Designing a minibinder against a PilZ domain protein

The target is a PilZ domain-containing protein from Nitrospirota. Its binding site spreads across several strands, neighbouring loops and one face of a helix, and offers both aromatic and polar side chains.

Target sequence: MSMRKKKRSFEDTRKWYRYQFFGNATVTAVKENVVFSTTIANISLSGIGLYSPVPIGTGKKVEIKVSFINRHGKVKEDVTTGVIDWQTKFKKNYLLGIIFDEELNTTNQPNLIEHLIWLINTYNWPQPYKDKRIATL

The starting binder has 87 residues and meets the site mainly through its fourth and fifth helices.

Starting sequence: QLSELEALFSDAAEKAFLSKMQGDDFGKGVKDGIEFLDLVLEFLEEADPDSPFTKHVKMNLEYIKANPDNPVVQKIAESFLKVFADN

Here is the predicted structure of the unmutated complex.
Amino acid sequence: MSMRKKKRSFEDTRKWYRYQFFGNATVTAVKENVVFSTTIANISLSGIGLYSPVPIGTGKKVEIKVSFINRHGKVKEDVTTGVIDWQTKFKKNYLLGIIFDEELNTTNQPNLIEHLIWLINTYNWPQPYKDKRIATL
Amino acid sequence: QLSELEALFSDAAEKAFLSKMQGDDFGKGVKDGIEFLDLVLEFLEEADPDSPFTKHVKMNLEYIKANPDNPVVQKIAESFLKVFADN
């Protein structure tokens, strides 16, 4: 019997694909009195990678406003929240890995989800792994 | 891998910045940010022309050039130059 049926195999499929995403993020860390806008490094259903001019610190809460150009050439924005999961030095800046408090969804981030679905289908990007994780184990 | 996609984009952006610095052409405005991104796209197309990411950047840059007065377009163009020019 292969280990593929155990929770460890299930955990191996929990990783969501991280997509390169062309857009801007405005980051607010209220308790740290930090606000900045930056370029997005990558995004998934569960998190976002951002460049940052300053360190914020792991475990700190942030609000993230994502701004982008949709398939119709219109500027769209959606807001989410998350927690700094990891932070590392990147040249003279920082790269922040943020885990969202809730997965991106069509109710709270309708424009962002619509755009991601379009990108994935149009450019034949890998599908998210979420559905495999939930159903089989 | 996570770092491969980020490395490709970061490398192209570094090459674009260094190429422009030779001519002292970079200002700090939206137009300079658009010109920087245009150079980044050139390096992406040389490095990985068939990449879905390269095609996506090209499409977005076309929209940005067509809508230079939009405030969010301006933020995208300016912040990108800031991220890579400061390093």

All structures and binding outcomes here come from computation, and none has been measured. Each variant mutates the binder and is compared with the reference, the best design so far. Mutations are carried forward only when a variant becomes the new reference.

What follows from p.Ser10Asn together with p.Phe53Leu? Ser10, in a loop, grazes the target's Phe90 and Lys91, while Phe53 in helix 4 rests against the target's Gln20.

Result: The variant is inferior by the score, and the model cannot place it reliably. Losing the flat ring beside Gln20 may matter, but the two mutations cannot be separated.

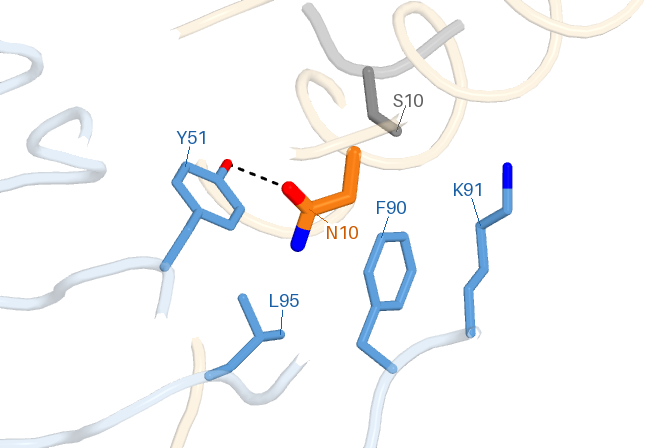
The p.Ser10Asn site near target Tyr51, Phe90, Lys91 and Leu95, with the old side chain gray, the new one orange and target residues blue. In every panel, a dashed line is a polar contact in that particular model; a bond that most other predictions lack is treated as absent in the text.

How does p.Met59Lys with p.Phe80Glu fare? Met59 in helix 4 lies against the target's Trp118. Phe80 in helix 5 touches the target's Thr39 and hydrogen-bonds to it through the backbone.

Result: The predicted effect is negative, with no dependable binding arrangement. Both mutations put charges where nonpolar side chains meet the target, and burying either could be costly.

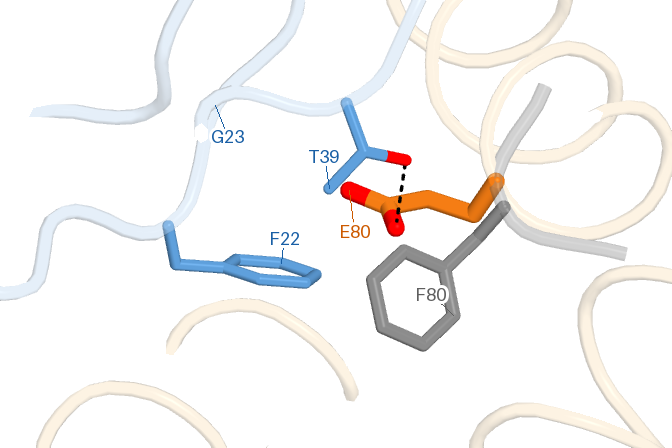
The p.Phe80Glu site with target Phe22, Gly23 and Thr39.

What does p.Val83Leu do in helix 5, where valine contacts the target's Tyr51?

Result: It is inferior by the score, and its position on the target is uncertain. Leucine is also hydrophobic, so its greater length or different branching may be the difficulty.

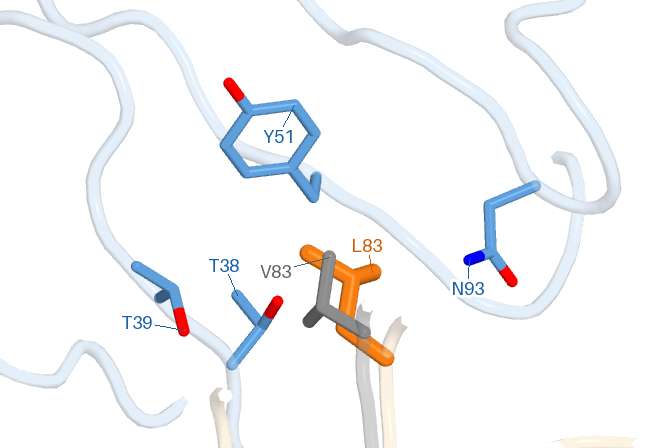
The p.Val83Leu site with target Thr38, Thr39, Tyr51 and Asn93.

What about p.Asp86Asn, which removes a charge from a loop residue that only brushes the target's Lys92?

Result: The score is essentially unchanged, and the reference stays. Asn86 sits more closely against Lys92, but this peripheral contact seems to count for little.

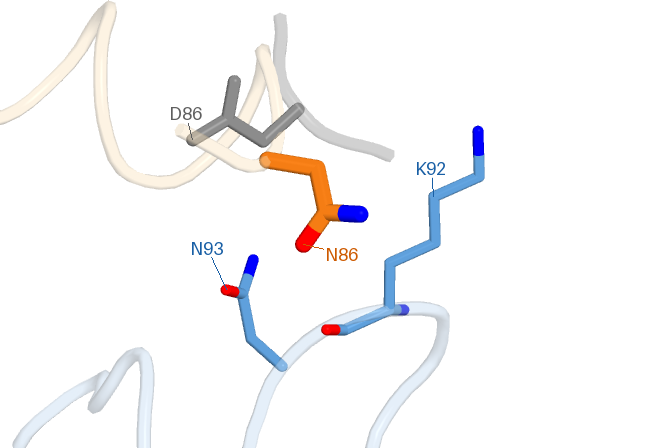
The p.Asp86Asn site with target Lys92 and Asn93.

What happens with p.His56Tyr and p.Val57Leu in helix 4? His56 contacts the target's Phe22, Leu119 and Tyr123, and Val57 only just reaches Phe22.

Result: The predicted effect is positive, and this variant becomes the reference. Tyr56 keeps the histidine's partners, adds the target's Phe21 and hydrogen-bonds to the Phe22 backbone. Leu57 now lies against Phe22. Fuller coverage of this aromatic patch probably outweighs a lost salt bridge between binder Glu14 and target Lys91, though neither mutation can take sole credit.

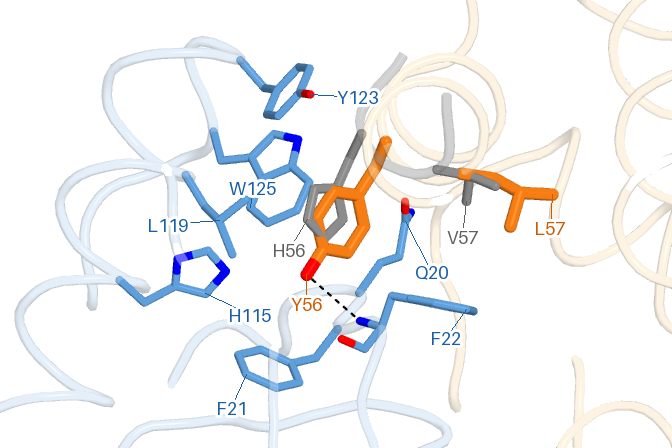
The p.His56Tyr and p.Val57Leu sites with target Phe21, Phe22, Leu119 and Tyr123.

How does helix 5 respond to p.Ile76Leu with p.Val83Ala? Ile76 covers the target's Phe22, Gly23 and Asn24, and Val83 meets the target's Tyr51.

Result: The variant is far inferior by the score and finds no trustworthy placement. One mutation reshapes a side chain and the other shortens one, so either could spoil a close fit.

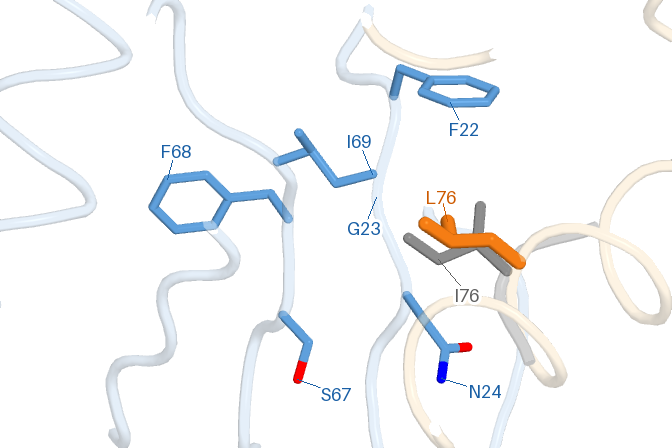
The p.Ile76Leu site with target Phe22, Gly23, Asn24 and Ile69.

What comes of p.Glu6Asp in helix 1, where the reference's glutamate has no lasting contact with the target?

Result: The predicted effect is negative. The binder shifts, Asp6 hydrogen-bonds to the target's Asn42, and binder Leu5 and Ile76 gain contacts with target Gln20 and Ile69, respectively. These gains do not explain the decline, but they show that a new hydrogen bond need not improve a design.

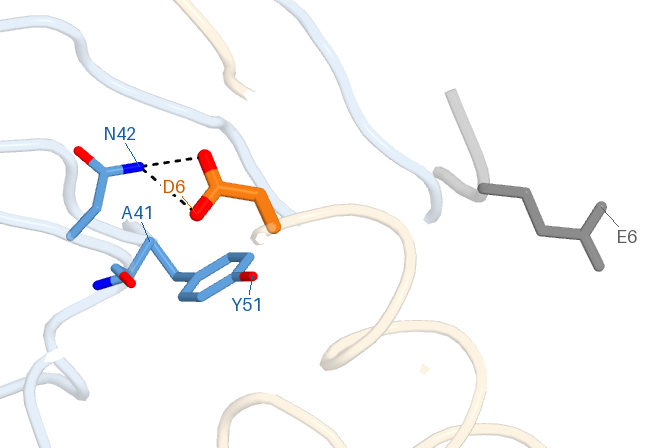
The p.Glu6Asp site with target Ala41, Asn42 and Tyr51, the old binder overlaid on the new pose.

What if helix 4 takes p.Phe53Pro and p.Tyr56Leu? Phe53 touches the target's Gln20. Tyr56 contacts the target's Phe21, Phe22, Leu119 and Tyr123 and bonds to the Phe22 backbone.

Result: This pair is inferior by the score. Pro53 still meets Gln20, but Leu56 reaches only Gln20 and Phe22. Losing the tyrosine's reach and hydrogen bond is a plausible cause, although proline may also disturb the helix.

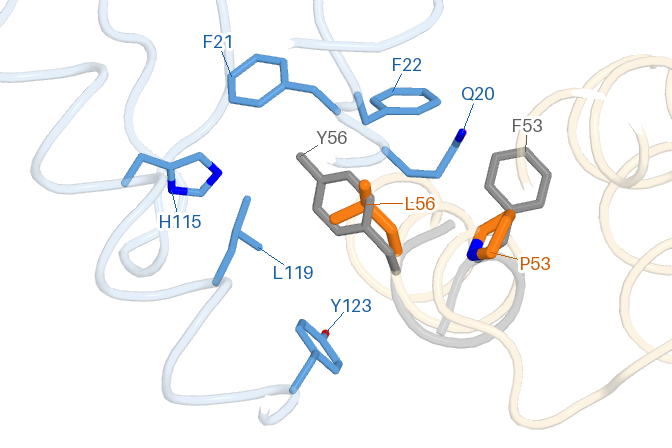
The p.Tyr56Leu and p.Phe53Pro sites with target Gln20, Phe22, Leu119 and Tyr123.

How does p.Tyr63His fare farther along helix 4, where tyrosine lies against the target's Ile69 and Gly73?

Result: The predicted effect is strongly positive, making this the new reference. His63 keeps the same partners. Elsewhere, binder Gln22 gains the target's Phe90, and binder Ile76 gains the target's Phe68 and Ile69. The smaller ring may let the binder settle more closely, though its own contacts do not account for the gain.

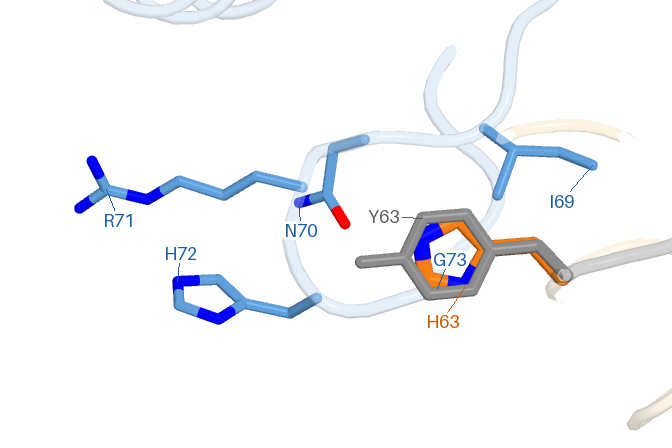
The p.Tyr63His site with target Ile69, Arg71, His72 and Gly73.

What does p.Leu5Ile change in helix 1, where leucine meets the target's Leu95?

Result: The predicted effect is neutral, so the reference stands. Ile5 only skims target residues Thr88, Lys89, Phe90 and Leu95. Binder Leu8 picks up Leu95, and binder Phe53 gains a backbone hydrogen bond with target Gln20, which perhaps compensates.

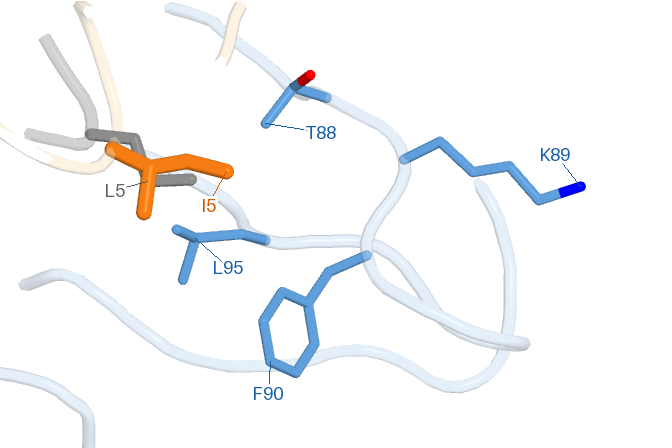
The p.Leu5Ile site with target Thr88, Lys89, Phe90 and Leu95.

And p.Ser10Ala, which removes the hydroxyl from a loop residue now in faint contact with the target's Tyr17?

Result: By the score it is far inferior. Ala10 has no persistent partner, and the binder shifts. Binder Ser79 gains a hydrogen bond to target Thr39, but helix 2 loses the contacts of Leu18 and Gln22 with target Phe90 and the backbone bond of Met21 to target Lys91. Serine may help shape the loop that positions this helix.

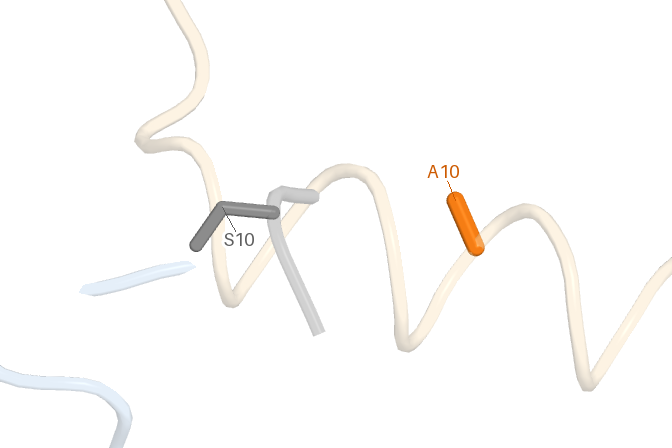
The p.Ser10Ala site, the old binder overlaid on the new pose, with no target residue near enough to draw.

What is the effect of p.Ile76Val? Ile76 now spans the target's Phe22, Gly23, Phe68 and Ile69.

Result: The predicted effect is strongly negative. Val76 keeps Phe22 and Gly23 and touches the target's Asn24, but loses Phe68 and Ile69. Although only one carbon shorter, valine appears unable to bridge this hydrophobic surface.

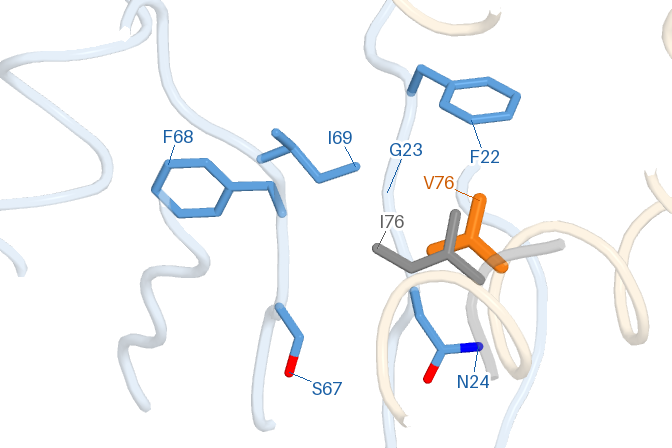
The p.Ile76Val site with target Phe22, Gly23, Phe68 and Ile69.

What happens with p.Met59Phe, where methionine lies against the target's Trp118?

Result: The variant is superior by the score and becomes the reference. Phe59 retains Trp118 and adds the target's Asn70 and Arg71, so its broad ring probably fills the space between the target's helix and loop better. Binder Tyr56 gains a hydrogen bond to target His115 and binder Phe84 gains target Thr39, while binder Val73 and Ile76 lose target Ile69.

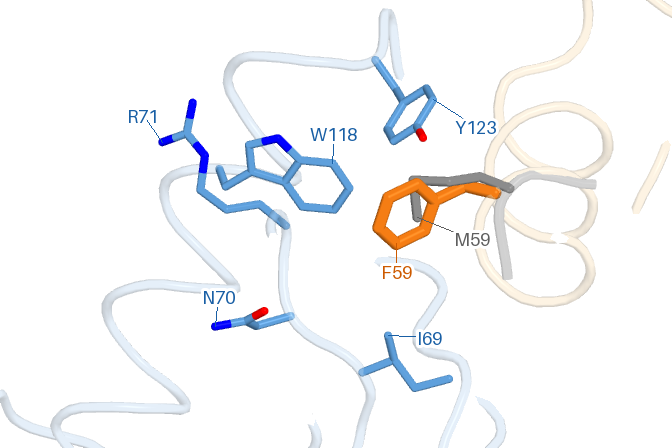
The p.Met59Phe site with target Asn70, Arg71 and Trp118.

How does p.Tyr56Lys fare? Tyr56 now touches the target's Phe21, Phe22, Trp118, Leu119, Tyr123 and Trp125, with hydrogen bonds to His115 and the Phe22 backbone.

Result: It is far inferior by the score. The binder adopts a different pose, in which Lys56 bonds to the backbone of target Ala41. A flexible, charged chain seems a poor substitute for a ring in this largely aromatic pocket.

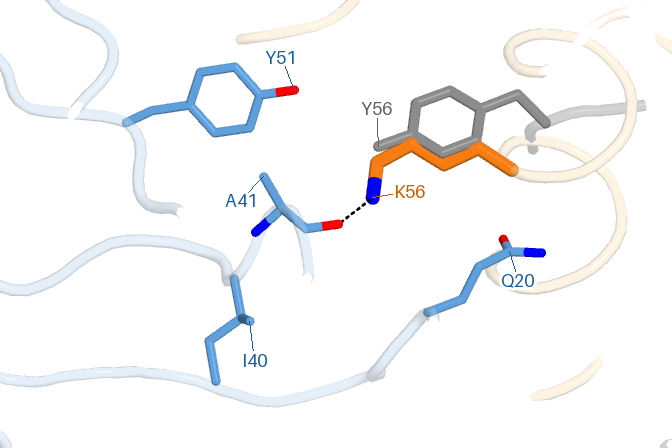
The p.Tyr56Lys site with target Gln20, Ile40, Ala41 and Tyr51, the old binder overlaid on the new pose.

What about p.Tyr56Arg with p.Phe59Lys? Tyr56 occupies that same pocket, and Phe59 contacts the target's Asn70, Arg71 and Trp118.

Result: The predicted effect is strongly negative. Arg56 bonds to the target's Gln20 and touches Tyr123 and Trp125 but loses the rest of the pocket, while Lys59 finds no stable partner. Contacts also rearrange near the binder's N-terminus. The decline fits a preference for uncharged rings at these positions, without showing which mutation costs more.

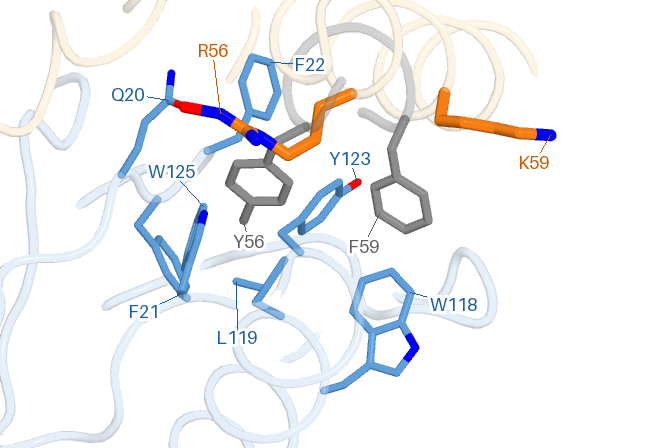
The p.Tyr56Arg and p.Phe59Lys sites with target Gln20, Phe22, Trp118, Tyr123 and Trp125.

What does p.Glu4Gln do in helix 1, where glutamate makes no consistent target contact?

Result: The score hardly moves, and the reference is kept. Gln4 meets the target's Trp86, while binder Leu5 loses target Phe90 and binder Phe9 loses target Ala41. These changes may cancel out.

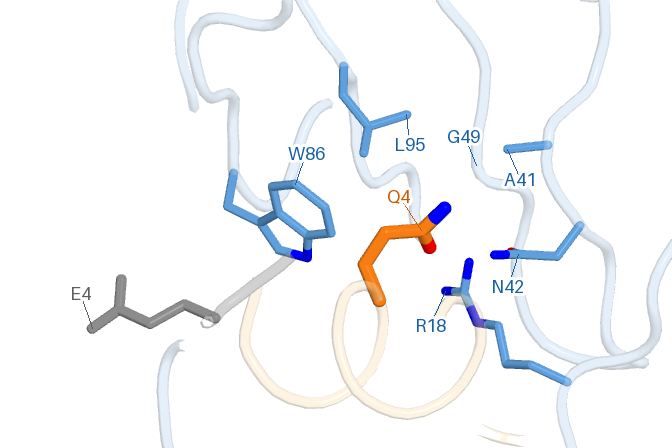
The p.Glu4Gln site with target Ala41, Trp86 and Leu95, the old binder overlaid on the new pose.

The best design overall carries p.His56Tyr, p.Val57Leu, p.Met59Phe and p.Tyr63His, all in helix 4. It is far superior to the start by the score, and its interface is predicted with confidence.

Final sequence: QLSELEALFSDAAEKAFLSKMQGDDFGKGVKDGIEFLDLVLEFLEEADPDSPFTKYLKFNLEHIKANPDNPVVQKIAESFLKVFADN

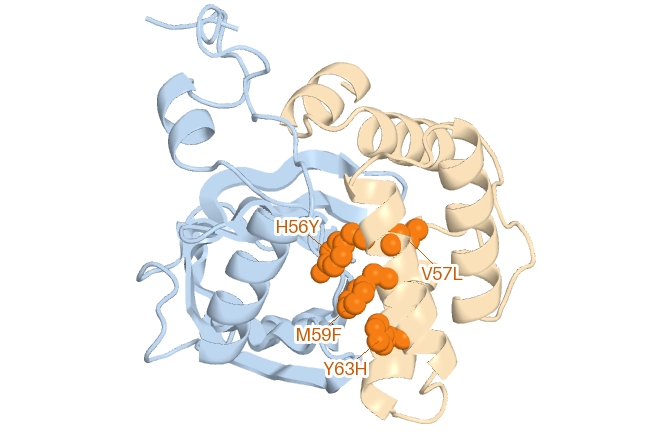
The whole final complex, with the target pale blue, the binder pale orange and side chains that differ from the start as orange spheres.

For this target, the predictions favor close hydrophobic coverage of its Phe22 and the nearby aromatic residues. On the binder, they favor tyrosine at 56, which combines a large ring with hydrogen bonding, accompanied by leucine at 57. Phenylalanine suits position 59 beside target Trp118, and the more compact histidine suits 63 beside target Ile69. In helix 5, they favor keeping Ile76 for its reach and Val83 against target Tyr51. Phe53 and Phe80 are reasonable to retain, though each is changed only alongside another mutation.

The predictions disfavor positive charges at 56 and, less certainly, at 59, as well as shortening Ile76 or enlarging Val83. They tolerate the conservative changes tried at 4, 5 and 86, yet favor keeping Glu6 and Ser10, so a residue with little target contact is not necessarily free to change.